Client: A methionine sits on a loop between the helices of my target, a hemerythrin domain-containing protein from Pseudomonadota, and my minibinder lies across it.

Target: MAKRGIGEFLGADHRRCDELFIELENAVQANDSARAQTLFSRFTVGMEHHFAMEEEVFFPAFEQATGMTQGPTMVMRVEHRQMRGLIGQAAQAMAQGKLEGVGRACATLMILMRQHNIKEEQMLYPMADQHLGGTVDGLVRSMQKHAAANMVRS

Starting binder: MIEELREHLEKIVELLEEIVDAEDKEKMKEQYEEAERNPSSPAYQDLFFYFFFLIIKVKKKKKATPEQIKKLKKAFNKFHRAYIKEIEEEE

In silico complex, binder last:
């Protein structure tokens, strides 16, 4: 079985989250409130699952291995906080039935997500794959176990 | 403000130039000059990530003293705080 690195594993999860986001945007643009509500729930769960794998497994391991907490992962954690804020704004608008407000929050979120994911996929993840060496397989397995636990609880 | 980001990158360059070997020093200057030809927040963030790669390398080779690492950590933190301010001001 081919072993996946950090970049392949987490990059694939970015694609999963991107697909959920696109479906959500389409439902919002179509003014399909029931579908938007369902897709927003799936998107939120998918995003929190992705954040948890990074914040609870990958980022701590990277910070420990490098001995540095004021580097790229600190920037990524801040951007996760920003994205959670925008998701919260979308959630408030969704709860109020204000699909236009959901669309506005999603438009801002799309820009932040794209810029965030590019930095991770082009710089942080390759750096991790290069410098974490033999621990990469264990980290991917730990994130996979974390993912399975999240799926059961959701 | 991208100018504040630039100031903190200059400090990181000054500190790393005292530590990195001649090959890395030359590459670092080339990367810094490329970012200065088309300055932008994304370009400076790419440079920040590259400089972080260099600090990992010098730590692994034990080329930096604890004092030098402390100064680098402080400079990286200042860049990070400037980046947070930029994000918060662009709402």
């Amino acid at each position: 079985m081919a072993k996946r690195g950090i970049g392949e594993f987490l990059g694939a999860d970015h694609r999963r989250c991107d697909e959920l986001f696109i479906e959500l945007e389409n439902a919002v643009q179509a003014n399909d409130s029931a579908r938007a509500q369902t897709l927003f729930s799936r998107f939120t769960v998918g995003m929190e699952h992705h954040f948890a794998m990074e914040e609870e497994v990958f980022f701590p391991a990277f910070e420990q291995a490098t001995g540095m907490t004021q580097g790229p992962t600190m920037v990524m954690r801040v951007e996760h906080r920003q994205m959670r804020g925008l998701i919260g704004q979308a959630a408030q608008a969704m709860a109020q039935g204000k699909l236009e407000g959901v669309g506005r929050a999603c438009a801002t979120l799309m820009i932040l997500m794209r810029q965030h994911n590019i930095k991770e996929e082009q710089m942080l993840y390759p750096m991790a794959d290069q410098h974490l060496g033999g621990t990469v397989d264990g980290l991917v397995r730990s994130m996979q176990k974390h993912a399975a636990a999240n799926m059961v609880r959701s | 403000m991208i100018e504040e980001l630039r100031e903190h990158l200059e400090k990181i360059v000054e500190l790393l130039e005292e530590i990195v070997d001649a090959e890395d020093k030359e590459k670092m200057k080339e990367q810094y000059e490329e970012a200065e030809r088309n300055p932008s927040s994304p370009a400076y963030q790419d440079l920040f990530f590259y400089f972080f790669f260099l600090i990992i390398k010098v730590k692994k080779k034990k080329k930096a003293t604890p004092e030098q690492i402390k100064k680098l950590k402080k400079a990286f933190n200042k860049f990070h705080r400037a980046y947070i301010k930029e994000i918060e001001e662009e709402e």

Consultant: That is the target's Met68, beside a largely nonpolar surface that includes Pro72, Met123 and Met127. Your binder meets the site with helices 3 and 4. Every structure and outcome here is a computational prediction, with no assay behind it.

Client: What about Phe52Tyr in binder helix 3, with Tyr83Asn in helix 4?

Consultant: The pair is predicted to be very harmful. The binder's Phe52 nestles among the target's Phe62, Thr66, Met68, Gly71, Pro72 and Met127, while its Tyr83 touches Val75 and hydrogen-bonds to Glu79. The candidate has no reliable placement, so I can only suggest that a hydroxyl in greasy surroundings, or the missing ring at 83, is costly.

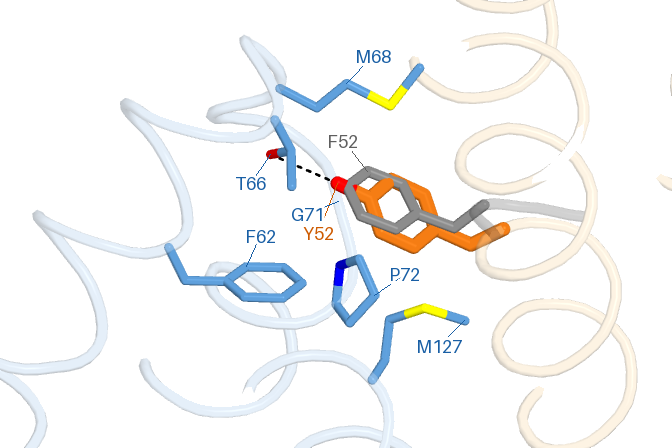
Phe52Tyr among target Phe62, Met68, Pro72 and Met127, with the old side chain gray, the new one orange and target residues blue. The close-ups each come from a single predicted structure, whose polar contacts are dashed; some don't hold up in repeat predictions, and the text doesn't count them.

Client: And Gln45Ser with Val58Leu, both in helix 3?

Consultant: That candidate is expected to be a weaker binder. Gln45 hydrogen-bonds to the target's Lys119, which serine may be too short to reach, and Val58 has no lasting target contact. The modelled pose is too uncertain to check that explanation.

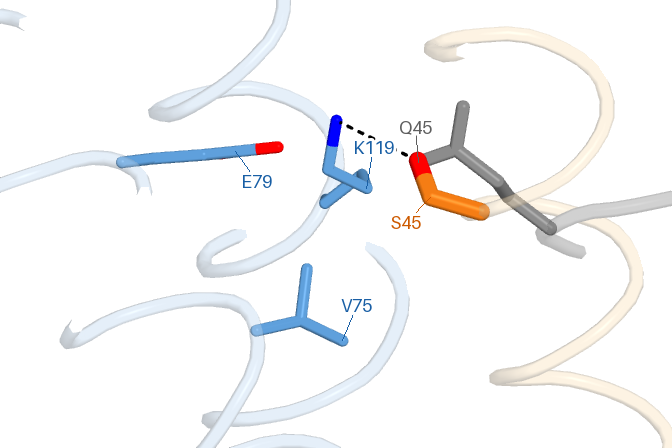
Gln45Ser near target Val75, Glu79 and Lys119.

Client: How do His80Thr, Ile84Val and Ile87Met fare in helix 4?

Consultant: Together they are predicted to be helpful, making this the current lead. His80 lies against the target's Met74 and Val78; threonine keeps Met74 and hydrogen-bonds to the Gln70 backbone. Val84 retains isoleucine's contact with Val78. Flexible Met87 keeps Gln82, adds a backbone hydrogen bond to it and reaches Val78. The new bonds plausibly contribute, though I cannot separate the swaps.

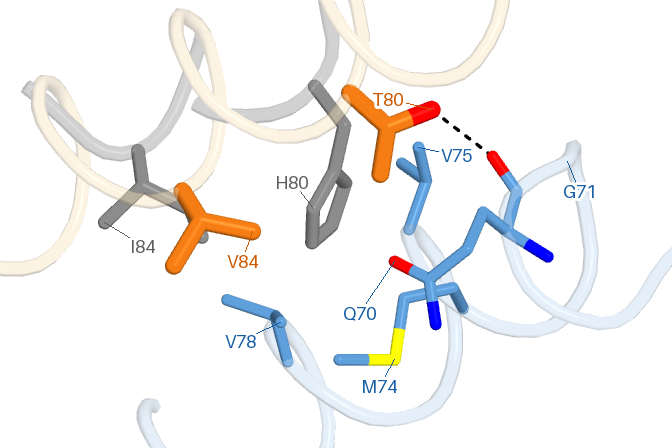
His80Thr and Ile84Val beside target Gln70, Met74 and Val78.

Client: Suppose Ile19Leu in helix 1 joins Phe49Met and Phe53Tyr in helix 3?

Consultant: Expect a weaker binder. Position 19 stays off the interface, and either ring at 53 touches the target's Met127. Met49 keeps Pro72 and Met123 and finds Leu124, but gives up phenylalanine's contacts with Met76 and Lys119. A broad ring probably covers this patch better than a slender chain.

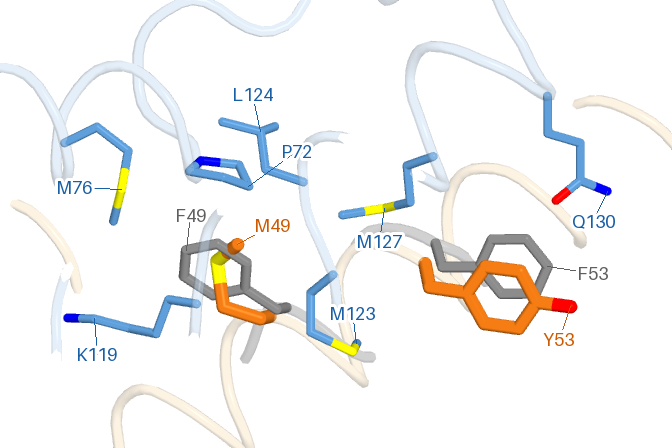
Phe49Met and Phe53Tyr with target Pro72, Met76, Lys119, Met123 and Met127.

Client: What of Gln45Gly, Asn77His in helix 4 and Glu91Thr at the tail?

Consultant: The predicted harm is large. Glycine loses the hydrogen bond to the target's Lys119 and may also loosen helix 3. His77 meets Gln70 as asparagine does, and Thr91 makes closer contact with Gln82. I suspect position 45, since the serine candidate also suffers.

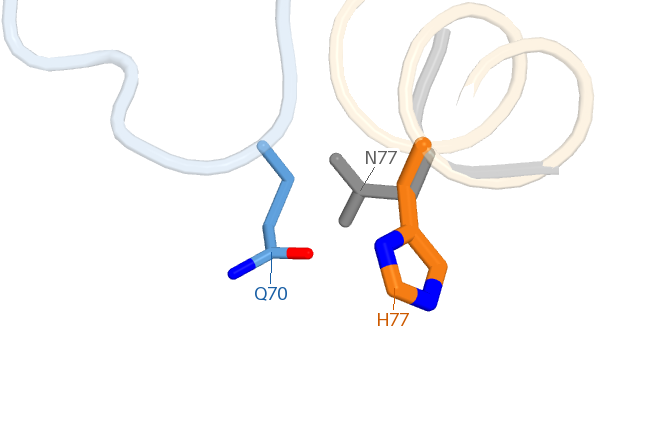
Asn77His beside target Gln70.

Client: How about Lys59Asn in helix 3, with Lys73Ile and Phe76Trp in helix 4?

Consultant: They are predicted to be harmless, with no real gain, so the current lead stays. Replacing the lysines removes hydrogen bonds to the target backbone at Thr66 and Gly67, and the binder's Tyr83 loses its bond to Glu79. Trp76 keeps phenylalanine's contact with Met68 and hydrogen-bonds to the Gln70 backbone, something its ring nitrogen permits. Gains and losses may cancel.

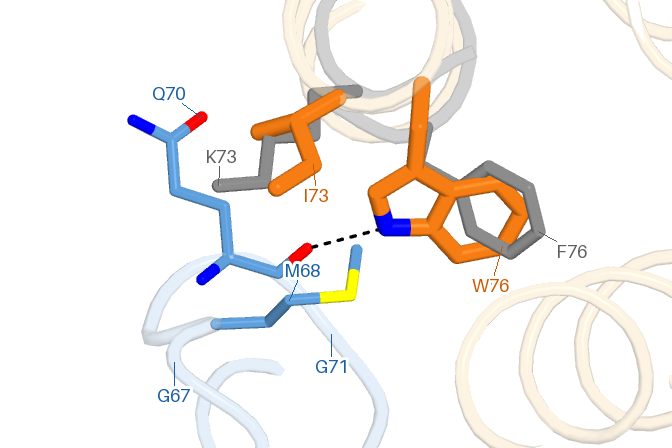
Phe76Trp and Lys73Ile along target Gly67, Met68, Gln70 and Gly71.

Client: What happens with Phe48Asp in helix 3 and Val84Phe?

Consultant: This is expected to be a much weaker binder. Phe48 covers the target's Gly71 and Pro72, whereas aspartate keeps only Gly71 and brings charge to a nonpolar surface. Phe84 spreads from Val78 to Met74 and Val75, yet both binder lysines, 59 and 73, lose their backbone bonds. The extra bulk may shift the helices.

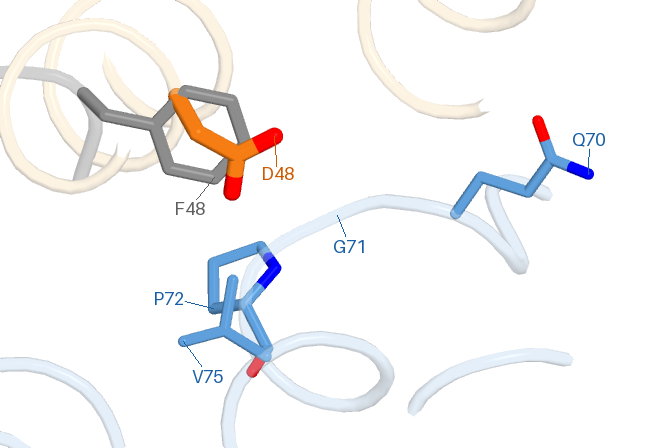
Phe48Asp beside target Gly71, Pro72 and Val75.

Client: And Phe52Val, Tyr83Pro and Val84Thr?

Consultant: That combination is predicted to be severely harmful, and no dependable pose emerges. Valine is probably too small for the hollow by the target's Phe62 and Met127. Proline cannot make tyrosine's bond to Glu79 and tends to break helices, while threonine puts a polar group where valine meets Val78.

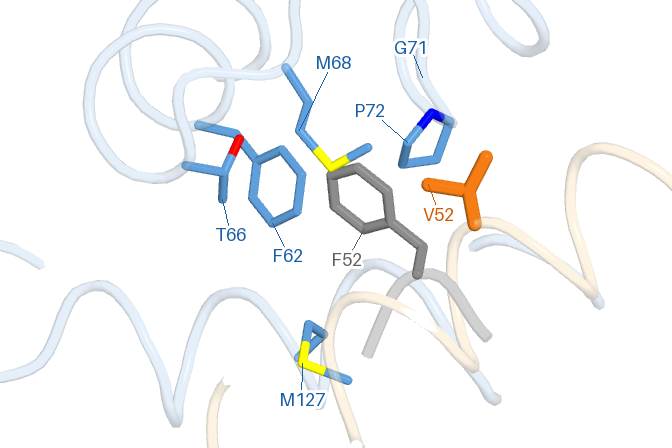
Phe52Val amid target Phe62, Met68, Pro72 and Met127.

Client: What do Ile56Leu in helix 3 and Asn77Ala do?

Consultant: They give what is expected to be a stronger binder, which becomes the current lead. Leu56 keeps isoleucine's contacts with the target's Thr66 and His131 and also reaches Met127. Ala77 still touches Gln70. Both new residues favor helices more than the old ones, which may matter as much as the small contact change.

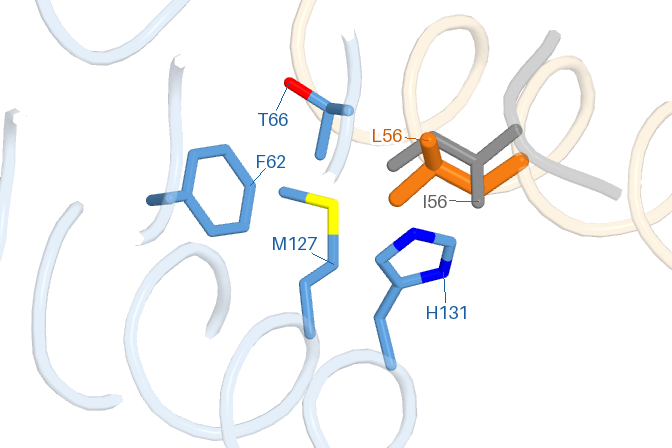
Ile56Leu among target Phe62, Thr66, Met127 and His131.

Client: What if Phe48Asp is paired with Phe49Thr?

Consultant: A far weaker binder is expected, and it sits differently. Asp48 forms a salt bridge with the target's Arg114, and Thr49 meets Met110, Ile111 and Arg114. The rings that covered Gly71, Pro72, Met76 and Met123 are gone, which likely leaves too little to hold the original placement.

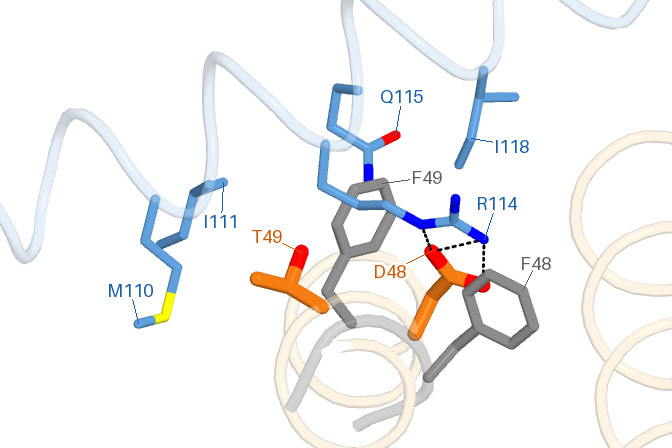
Phe49Thr and Phe48Asp near target Met110, Ile111 and Arg114, with the old binder laid onto the new pose.

Client: How about Leu56Ile, Ala77Phe and Tyr83Phe?

Consultant: These are predicted to be strongly harmful. Isoleucine lets go of the target's Met127, and Phe77 finds only Gln70 despite its size. Phe83 keeps Val75 but lacks the hydroxyl that bonds to Glu79. That bond also disappears in the harmless Trp76 candidate, so its loss may not explain everything.

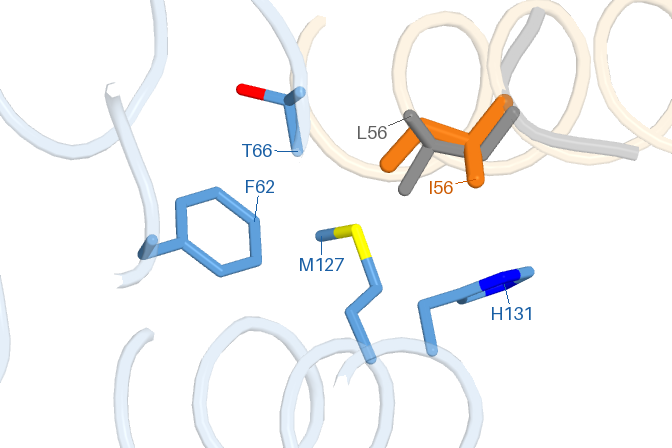
Leu56Ile with target Thr66, Met127 and His131.

Client: And Gln45Arg with Phe48Glu?

Consultant: The prediction is that they are harmful. Arg45 trades the hydrogen bond to the target's Lys119 for a salt bridge with Glu79, and the binder's Asp46 pairs with Lys119. Glu48, however, only grazes Gly71 and Pro72. The exposed charge pairs apparently cannot make up for the lost ring.

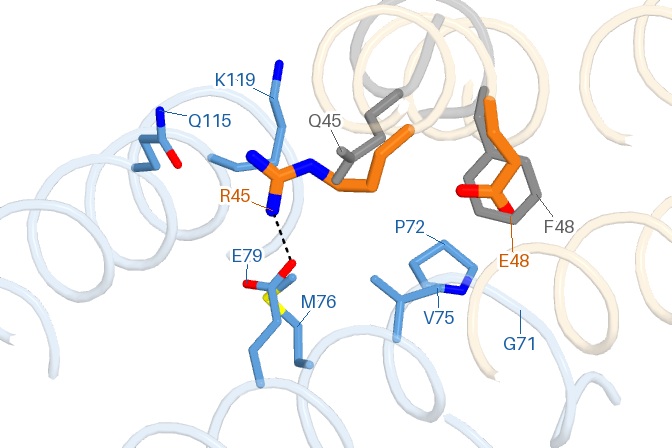
Gln45Arg and Phe48Glu near target Gly71, Pro72, Glu79 and Lys119.

Client: What about His8Ala in helix 1, with Phe53Tyr?

Consultant: This pair is predicted to be helpful and takes over as the current lead. Position 8 has no consistent target contact either way, and Tyr53 touches the target's Met127 just as phenylalanine does. Elsewhere, the binder's Phe48 gains Val75, Phe52 gains Gly71 and Thr80 moves its bond from Gln70's backbone to the side chain, while Val84 leaves Val78 and Glu88 loses a salt bridge to Arg81. The contacts offer no clear explanation, and Tyr53 also appears in the weaker Met49 candidate.

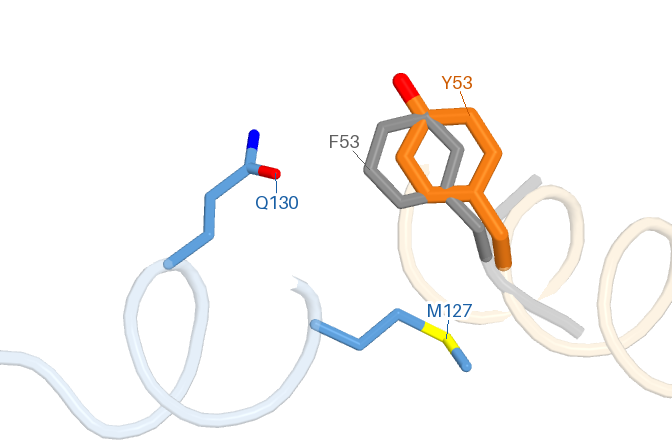
Phe53Tyr beside target Met127 and Gln130.

Client: How do Phe52Tyr, Tyr53Asp and Ala77Leu come out?

Consultant: They are expected to make a much weaker binder. Tyr52 hydrogen-bonds to the target's Thr66 but loses Gly71, and Asp53 bonds to His131 while staying against Met127. Leu77 still meets Gln70, though the binder's Thr80 loses its bond there. The new bonds may not repay the cost of pulling polar groups out of water.

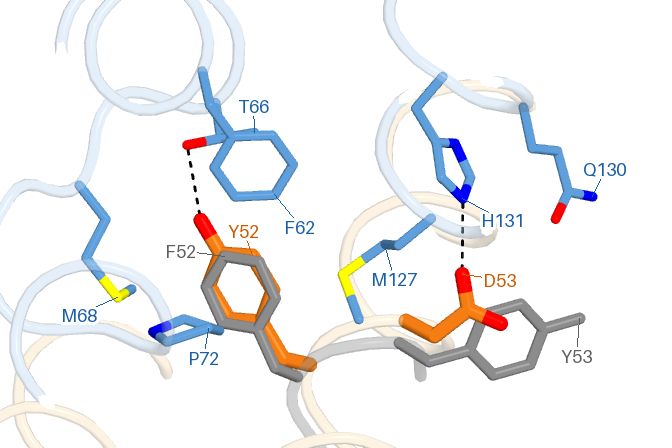
Phe52Tyr and Tyr53Asp with target Phe62, Thr66, Met127 and His131.

Client: And Leu56Asn with Glu88Lys in helix 4?

Consultant: That is predicted to be harmful. Asparagine scarcely reaches the target's Thr66 and His131, which leucine rests against, and the binder's Phe52 and Tyr83 lose Gly71 and Val78, respectively. Lys88 only brushes Arg81, a like charge. Losing nonpolar contact at 56 seems the likelier cause.

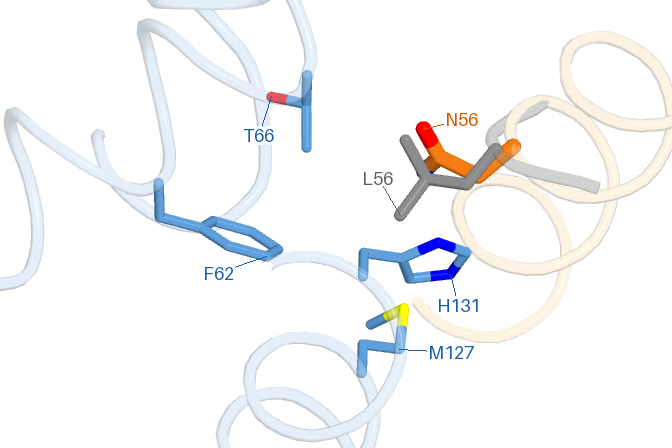
Leu56Asn near target Thr66, Met127 and His131.

Client: Which design is best overall?

Consultant: The one carrying His80Thr, Ile84Val, Ile87Met, Ile56Leu, Asn77Ala, His8Ala and Phe53Tyr. It is expected to be a far stronger binder than the start, and its interface is modelled with confidence.

Final binder: MIEELREALEKIVELLEEIVDAEDKEKMKEQYEEAERNPSSPAYQDLFFYFFYLILKVKKKKKATPEQIKKLKKAFAKFTRAYVKEMEEEE

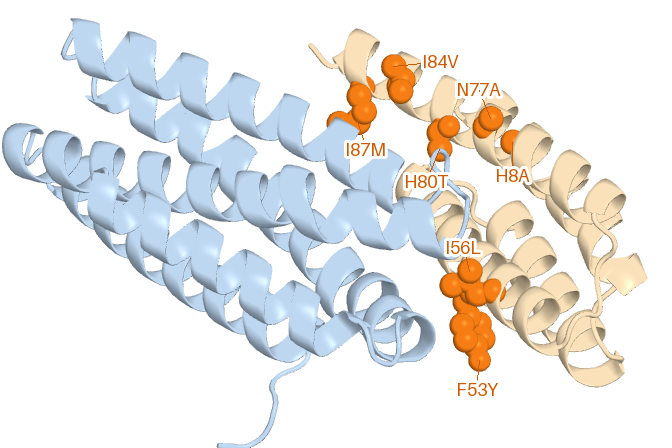
The final complex, with the target pale blue, the binder pale orange and side chains that differ from the start as orange spheres.

Client: So what does this target want?

Consultant: The predictions favor phenylalanines at binder positions 48, 49 and 52, covering the nonpolar surface around the target's Pro72, Met123 and Met127, flanked by a ring at 53 and leucine at 56. An aromatic at 76 lies against Met68. Around that core, they favor Gln45 bonding to Lys119, a small residue at 77, Thr80 bonding to Gln70, Tyr83 bonding to Glu79 and Met87 reaching Val78 and Gln82.

They disfavor shrinking the core rings, putting polar or charged groups in their place, and adding bulk at 77 or 84, even when new contacts appear. Because every candidate combines swaps, each preference for a single position remains an inference.